Minibinder variants against a Bacillaceae RNA 2',3'-cyclic phosphodiesterase

The target is an RNA 2',3'-cyclic phosphodiesterase from Bacillaceae.

Target sequence: MSSPHFFIAIPLPKDLKDLLAAWQAELKEFVPYKQWPHVDDFHVTLKFLGAVPNHRLQKLINELEIIENFAPFRTTVATIDTFGKPDKPRVLWAGVEKTESLFNLQNTVDTCAANVGLPKENRPYRPHITLAKKWDGPKTDQMGTIKQKFMDRTFELQVREIVVYQIFPSQKPKYKVVNSFQLVGGE

Starting binder sequence: QPLSELEELLLKEAYGPYVFDEEELAEAFVAAMARSGSSSSSARAEFKELYDKNADNPDAILERAQQ

Predicted structure:
Amino acid sequence: MSSPHFFIAIPLPKDLKDLLAAWQAELKEFVPYKQWPHVDDFHVTLKFLGAVPNHRLQKLINELEIIENFAPFRTTVATIDTFGKPDKPRVLWAGVEKTESLFNLQNTVDTCAANVGLPKENRPYRPHITLAKKWDGPKTDQMGTIKQKFMDRTFELQVREIVVYQIFPSQKPKYKVVNSFQLVGGE
Amino acid sequence: QPLSELEELLLKEAYGPYVFDEEELAEAFVAAMARSGSSSSSARAEFKELYDKNADNPDAILERAQQ
Repeated sequence: MSSPHFFIAIPLPKDLKDLLAAWQAELKEFVPYKQWPHVDDFHVTLKFLGAVPNHRLQKLINELEIIENFAPFRTTVATIDTFGKPDKPRVLWAGVEKTESLFNLQNTVDTCAANVGLPKENRPYRPHITLAKKWDGPKTDQMGTIKQKFMDRTFELQVREIVVYQIFPSQKPKYKVVNSFQLVGGE
Repeated sequence: QPLSELEELLLKEAYGPYVFDEEELAEAFVAAMARSGSSSSSARAEFKELYDKNADNPDAILERAQQ
């Protein structure tokens, strides 16, 4: 039996979620992924927290209040790419531009978690929106062609909120809001 | 400690926004398997097969390491 697991993410507006769901519907004709996130589960992860005791989670929520000092900012959702082996990539994702503001937001979230005893992450941050996971079919030589079909597709994302999500793996959608923080800096 | 460290890395790889080196994950699996007497080379070969088959499914890899 697993403890409750949490992560911190940027939630997406409805029009972007609908766009990404339409991308998923198109992509299902070309690539054999086993898992396709529900439209209400799309997000940009800032930090995975893992199993966190409730007391520490409450301390983290208090630390995260400083996020409200950030001004809202824009970034770009653009193109698709993959993680993993090129002929059977594990993860298919939509790219998110790592602007200076996004980097600073992510770094601040990581520092807040460290202040309550959760480890800092030394790995490079790669912001993205997962579209599909777990390759389940024949190897492909068509991924380059598929990426080209999406190369001119972009969406301007206004980042104005972050969320602490709890994961309920057996539900659909499986992520539920625990707390929300608005970027309201500049007032 | 090795099993909990493996679990943490697998969950971060599955749900986190970070790029992982497959070798780092393999080393964590080898460390977890050492308690059952598996050789490093045997455990590494087994990890590669499990990971290729069960990418982004940490439960399957963890269940094997718990045996």

All structures and binding effects here are model predictions, and experiments might show something different.

The first variant changes binder Gly16 to Lys and Glu22 to Phe. Gly16, in the loop after helix 1, grazes target Phe48 and His128, and Glu22, in helix 2, grazes target Lys85. The binder with both mutations is predicted to underperform its parent, the starting design, which is kept. No reliable bound arrangement emerges. The loop may need glycine's small size or flexibility, though the effect of Phe22 cannot be separated out.

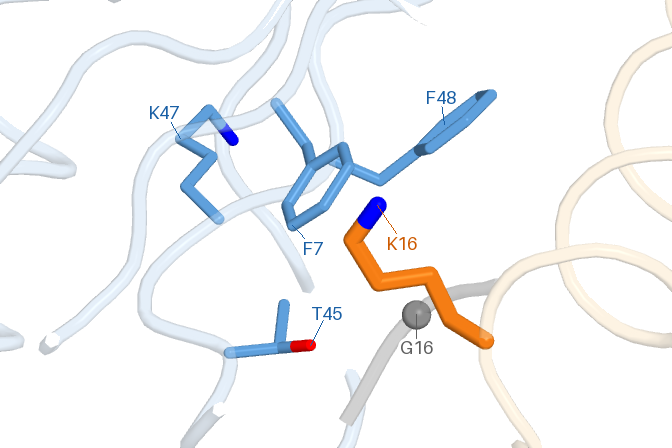
Gly16 to Lys near target Thr45, Lys47 and Phe48, with the old side chain in gray, the new one in orange and target residues in blue. These views use one predicted model apiece and draw its polar contacts as dashes; only those that persist from model to model count as bonds in the text.

The next variant makes Lys12 to Arg in helix 1 and Tyr18 to Lys in the loop. Lys12 forms a salt bridge with target Glu121 close to the like charge of Arg123, and Tyr18 rests against both residues. The computed outcome is a less stable complex, and the parent stays. The variant's placement is uncertain. Adding positive charge beside target Arg123 while removing a ring may be unfavorable.

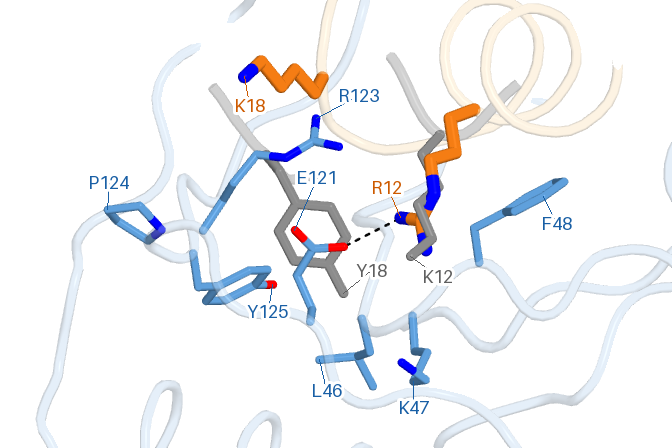
Tyr18 to Lys and Lys12 to Arg, with target Phe48, Glu121 and Arg123.

Asp52 to Glu is paired with Asn57 to Ser. Asp52, in helix 3, makes a salt bridge with target Lys85, and Asn57, in the following loop, brushes target Lys134. With these mutations in place, predicted binding is about the same as for the parent, which is retained. Glu52 reaches both Lys85 and Lys88, while Ser57 has no lasting contact. An extra salt bridge to a flexible lysine may be worth little, as water competes for both charges.

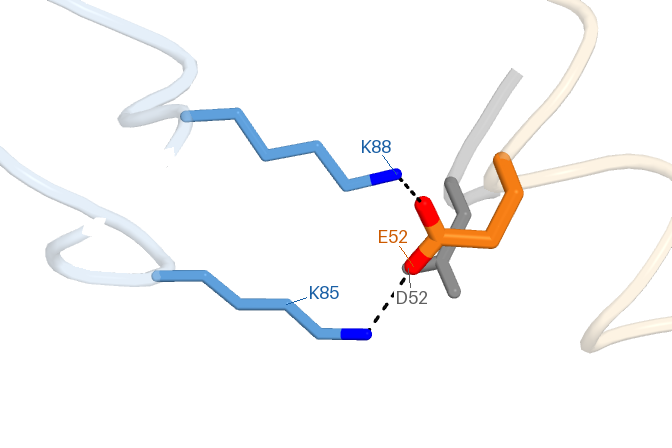
Asp52 to Glu, with target Lys85 and Lys88.

Three loop mutations come together: Pro17 to Ala, Tyr18 to Gln and Asp56 to Ser. Pro17 lies against target Thr45 and Tyr125, with a backbone hydrogen bond to Arg126. Tyr18 contacts target Glu121 and Arg123, and Asp56 contacts Lys133. Introduced into the parent, the set produces a predicted gain in binding and is carried forward. The binder shifts, bringing Ala17 against target Phe48. Gln18 keeps the tyrosine's neighbors and hydrogen-bonds to the backbone of target Pro124, while Ser56 bonds to the backbones of Lys88 and Trp135. Removing proline may let the loop settle better, but no mutation can be credited alone.

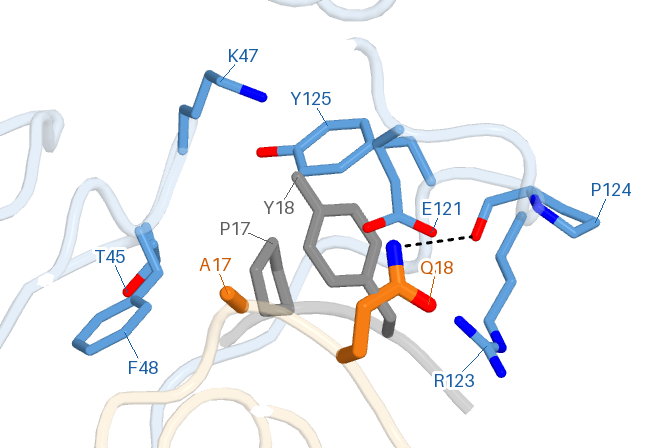
Tyr18 to Gln and Pro17 to Ala, with target Thr45, Phe48, Glu121, Arg123 and Pro124.

Further along the binder's first loop, Val19 to Ser joins Phe20 to Val. Val19 touches target Phe83 and Arg126, and Phe20 leans on Arg123, with a backbone hydrogen bond to Arg90. This binder is predicted to roughly match the parent and is not adopted. In a shifted pose, Ser19 nestles against target Phe83, Val91 and His128 and hydrogen-bonds to His128 and Thr130. Val20 only skims Phe83, so the loss of the ring's contacts may cancel what serine adds.

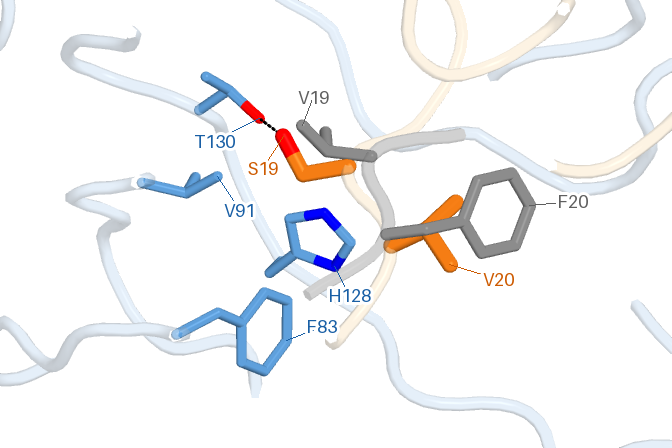
Val19 to Ser and Phe20 to Val near target Phe83, Val91, His128 and Thr130, with the old binder laid onto the new pose.

Another variant combines Phe20 to Trp, Lys53 to Tyr and Asn57 to Met. Phe20 contacts target Arg90 and Arg123, Lys53 in helix 3 grazes Lys88, and Asn57 rests on Lys134. The modelled result is a destabilized complex, so the parent stands. Trp20 still meets Arg123 but loses the bond to Arg90, Tyr53 makes a backbone hydrogen bond to Lys134, and Met57 has no stable partner. The pose moves, with contacts both gained and lost, and these do not clearly explain the decline.

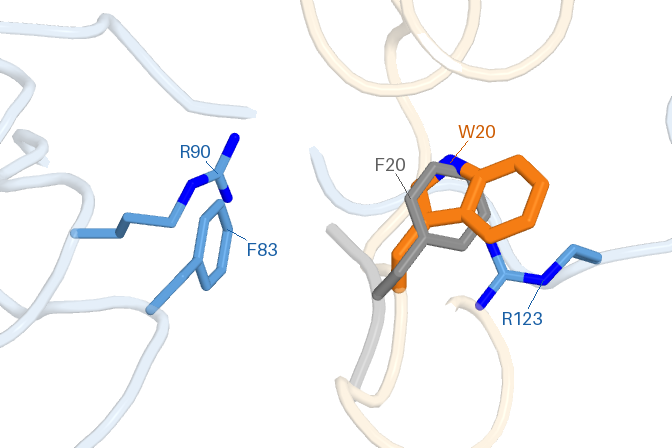
Phe20 to Trp, with target Phe83, Arg90 and Arg123.

In binder helix 1, Glu8 to Tyr accompanies Tyr15 to Lys. Glu8 is only marginally in contact with target Phe48. Tyr15 sits against target Phe48, Ile167 and Tyr175, with backbone hydrogen bonds to His43 and Thr45. With the pair in place, predicted binding is much weaker than for the parent, which is kept. No dependable pose is found. A charged lysine is probably a poor substitute for a ring among these largely nonpolar neighbors, although Tyr8 may contribute.

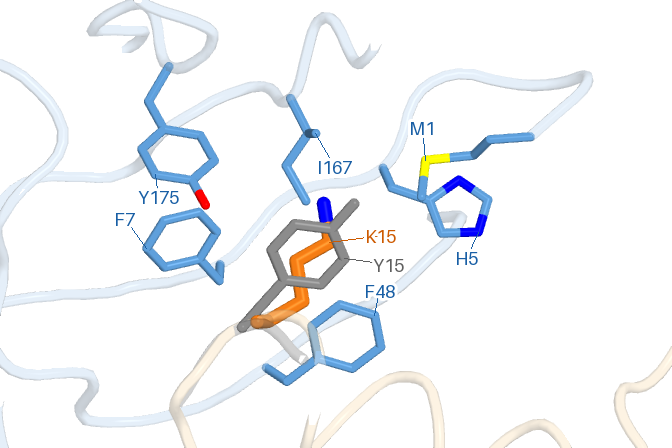
Tyr15 to Lys near target Phe48, Ile167 and Tyr175, with the variant laid onto the earlier design's pose.

Ala14 to Ile is tested with Glu24 to Asp. The backbone of Ala14, in helix 1, hydrogen-bonds to target Lys133, and Glu24, in helix 2, pairs with target Arg123. Together the mutations produce a large predicted loss in binding and are dropped. The model cannot place this binder with confidence. Isoleucine branches close to the backbone and may fit the helix poorly, while the shorter aspartate may fall short of Arg123.

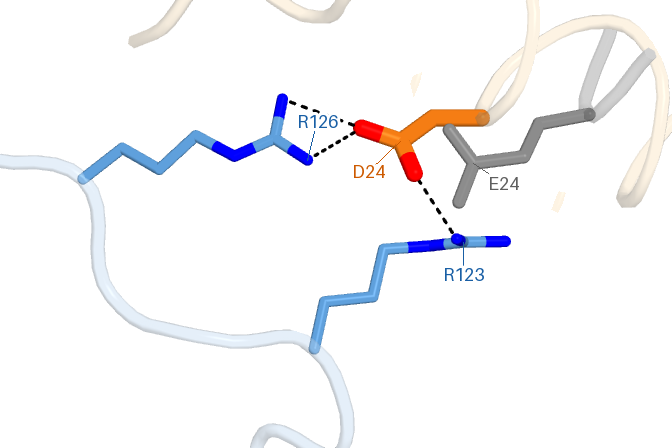
Glu24 to Asp, with target Arg123 and Arg126.

Lys12 to Trp comes with Tyr15 to Phe. Lys12 now lies along target Phe48 as well as pairing with Glu121 near Arg123, and Tyr15 contacts target Phe48, Ile167 and Tyr175. The resulting binder is predicted to fall far below the parent, which remains. Its position on the target is unresolved. Phe15 lacks only the hydroxyl, so either that group matters or tryptophan is too bulky beside Phe48, or both.

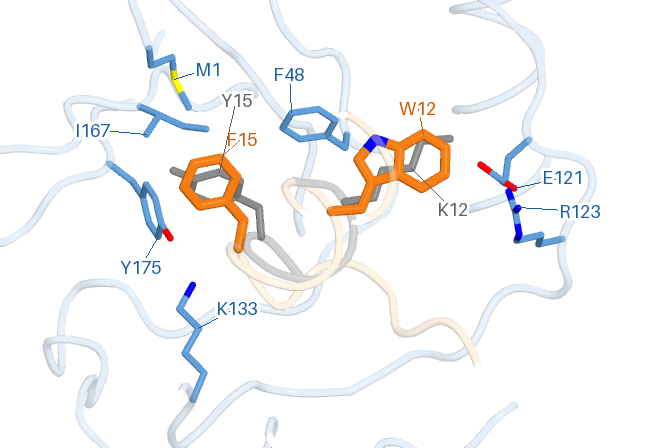
Tyr15 to Phe and Lys12 to Trp near target Phe48, Glu121, Ile167 and Tyr175, with the variant laid onto the earlier design's pose.

Lys12 to Ala is combined with Val19 to Ser. Lys12 lies by target Phe48, Glu121 and Arg123, and Val19 by Phe83 and Arg126. The computed outcome is a more stable complex, and this variant becomes the parent. Ala12 gives up the salt bridge but still touches Phe48, and Ser19 again hydrogen-bonds to target His128 and Thr130. The pose shifts, setting binder Glu8 against Phe48 and Leu9 against Arg123. Alanine may let the helix seat better while easing repulsion from Arg123. Alternatively, serine may pay off now that binder Phe20 is retained.

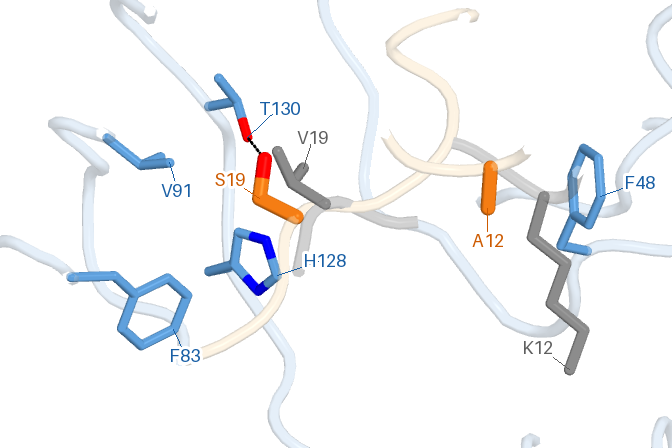
Val19 to Ser and Lys12 to Ala near target Phe48, Phe83, His128 and Thr130, with the old binder laid onto the new pose.

The following variant has Tyr15 to Asn and Asp21 to Trp. In the current pose, Tyr15 fits against target His5, Phe48, Ile167 and Pro169, with backbone hydrogen bonds to Lys174 and Tyr175. Asp21, in the loop, touches target Phe83 and forms a salt bridge with Arg126. With both changed, binding is expected to be much weaker, and the parent is kept. Asn15 preserves the backbone bonds but rests only on Ile167. Trp21 touches Phe83 and Arg126 without a charge to offer, and binder Glu24 loses its bridge to Arg123. Lost ring contacts and lost charge pairs probably both count.

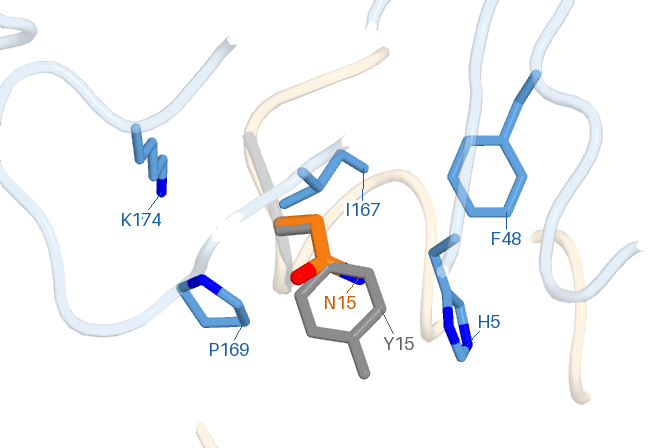
Tyr15 to Asn, with target His5, Phe48, Ile167, Pro169 and Lys174.

Ala12 to Leu, Glu22 to Ile and Lys48 to Tyr alter one residue in each binder helix. Ala12 touches target Phe48, Glu22 grazes target Gly84 and Arg90, and Lys48 sits near the like charge of target Lys85. The set produces a large loss in predicted binding and is discarded. No trustworthy complex is modelled. Crowding of Phe48 by leucine would fit the earlier results with arginine and tryptophan at position 12, but the other mutations could be responsible.

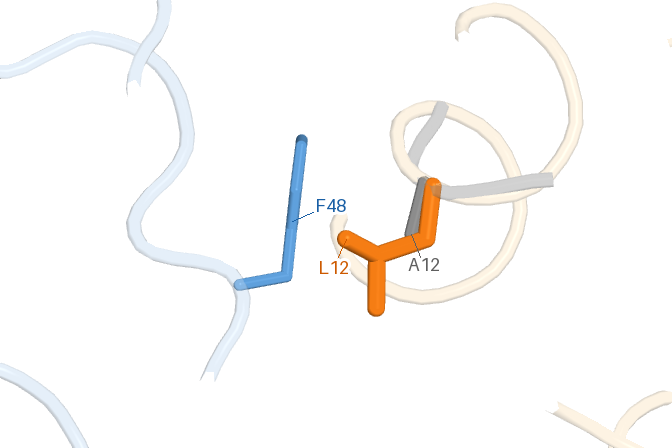
Ala12 to Leu beside target Phe48, with the variant laid onto the earlier design's pose.

Glu8 to Arg and Ala14 to Leu both fall in helix 1. Glu8 rests on target Phe48, and Ala14 just reaches target Lys133. The binder with these mutations is predicted to outbind the parent and replaces it. Arg8 lies against Phe48, hydrogen-bonds to its backbone and forms a salt bridge with target Glu121, despite the nearby positive charges of Lys47 and Arg123. Leu14 hardly contacts the target, though it may favor the helix. The contacts point to arginine as the likelier contributor, but it is not tested alone.

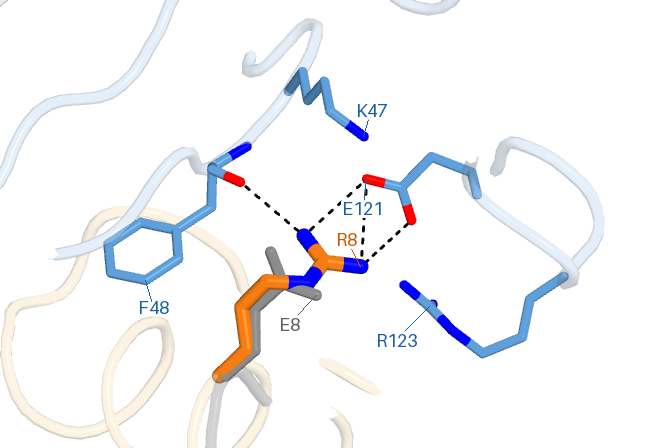
Glu8 to Arg, with target Lys47, Phe48, Glu121 and Arg123.

Also in helix 1, Glu5 to Pro is paired with Tyr15 to Gln. Glu5 forms a salt bridge with target Arg123 near the like charge of Glu121, and Tyr15 covers target His5, Ile167 and Pro169. The predicted outcome is a strongly destabilized complex, leaving the parent in place. Pro5 makes no persistent contact, and binder Arg8 no longer lies against Phe48. Gln15 hydrogen-bonds to His5 and keeps Ile167 and the backbone bonds, but loses Pro169. An amide may not make up for the ring, and proline may also disturb the helix.

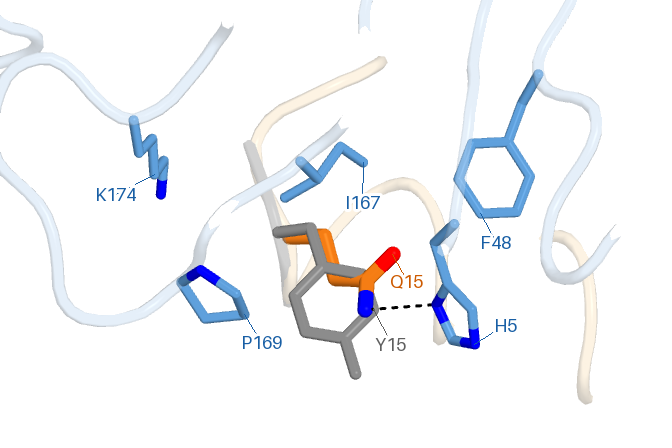
Tyr15 to Gln, with target His5, Phe48, Ile167, Pro169 and Lys174.

Ala12 to Lys, Ala17 to Pro and Gln18 to Tyr restore starting residues. Ala12 touches target Phe48, and Gln18 touches Thr45. Ala17 sits against target Phe7 and Phe48, with backbone hydrogen bonds to His43 and Thr45. With these reversions in place, modelled binding is far weaker, and the parent is retained. The binder adopts a different pose. Lys12 pairs with target Glu121, Pro17 returns to Thr45, Tyr125 and Arg126, and Tyr18 spreads over Glu121, Arg123, Pro124 and Tyr125. The parent's arrangement probably depends on small residues near Phe48, and proline also lacks the backbone NH that alanine can donate.

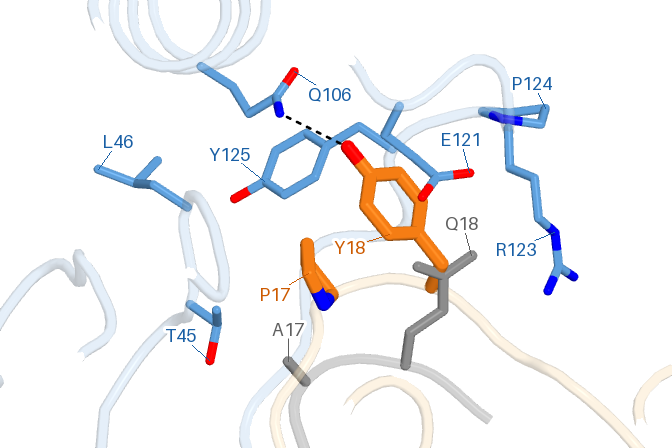
Ala17 to Pro and Gln18 to Tyr near target Thr45, Glu121, Arg123 and Tyr125, with the old binder laid onto the new pose.

Leu11 to His comes with Phe20 to Glu and Leu25 to Ile. Leu11, in helix 1, contacts target Phe48, Phe20 contacts target Arg123, and Leu25, in helix 2, has no consistent target partner. Introduced into the parent, they produce a predicted loss in binding and are not kept. His11 still meets Phe48, Ile25 stays out of contact, and Glu20 only brushes target Phe83 and Val91. Binder Arg8 also loses its hydrogen bond to Phe48. Replacing nonpolar side chains with polar ones at positions 11 and 20 may loosen the fit.

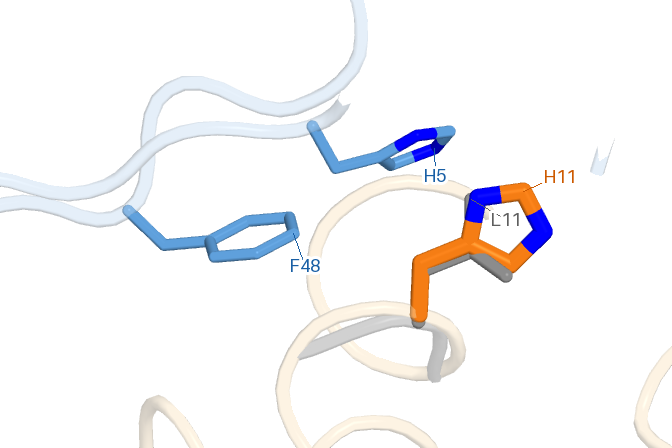
Leu11 to His, with target His5 and Phe48.

Tyr15 to Leu is tried with Gln18 to Lys. Tyr15 lies against target His5, Ile167 and Pro169, and Gln18 against Thr45. This binder is predicted to underperform the parent by a wide margin, so the parent stays. It has no well-defined pose. Nonpolar character alone may not be enough at position 15, but the earlier variant with Lys18 also fared poorly, so either mutation could be the cause.

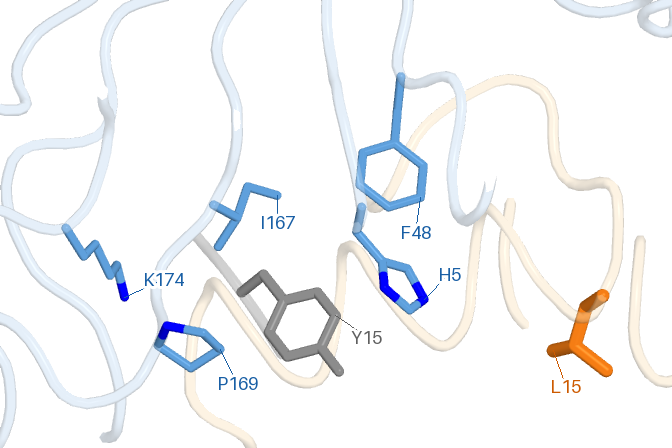
Tyr15 to Leu near target His5, Phe48, Ile167 and Pro169, with the variant laid onto the earlier design's pose.

The best design overall carries Glu8 to Arg, Lys12 to Ala, Ala14 to Leu, Pro17 to Ala, Tyr18 to Gln, Val19 to Ser and Asp56 to Ser. It is predicted to bind far better than the starting design, with a confidently modelled interface.

Final binder sequence: QPLSELERLLLAELYGAQSFDEEELAEAFVAAMARSGSSSSSARAEFKELYDKNASNPDAILERAQQ

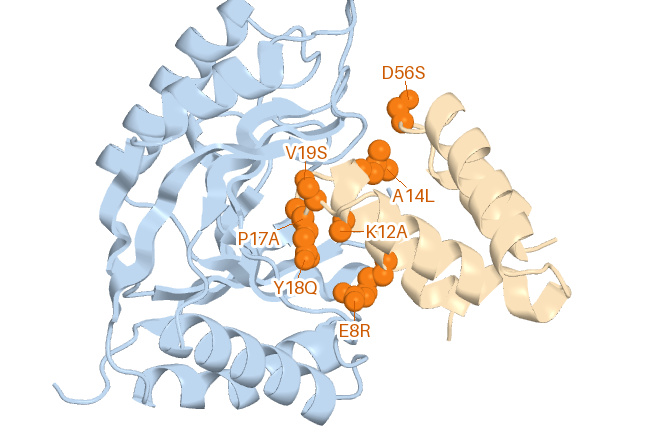
The whole final complex, with the target in pale blue, the binder in pale orange and side chains that differ from the start as orange spheres.

The predictions favor an interface carried by binder helix 1 and the following loop. Around target Phe48, they favor nonpolar Leu11, small Ala12 and Ala17, and a long Arg8 that also reaches target Glu121. Tyrosine is preferred at position 15, against target His5, Ile167 and Pro169. In the loop, the favored design keeps Gly16, uses neutral Gln18 by target Thr45, places the small polar Ser19 by His128 and Thr130, and rests Phe20 on Arg123. Acidic binder residues meet the target's positive charges: Glu5 and Glu24 pair with Arg123, Glu13 and Glu22 with Arg90, Asp21 with Arg126, and Asp52 with Lys85.

The predictions argue against replacing Tyr15, enlarging Ala12, putting lysine at 16 or 18, restoring Pro17 with Tyr18, or removing the acids that face target arginines. Because every variant carries several mutations, these preferences are inferences from combinations, best supported where they recur, as at positions 12 and 15.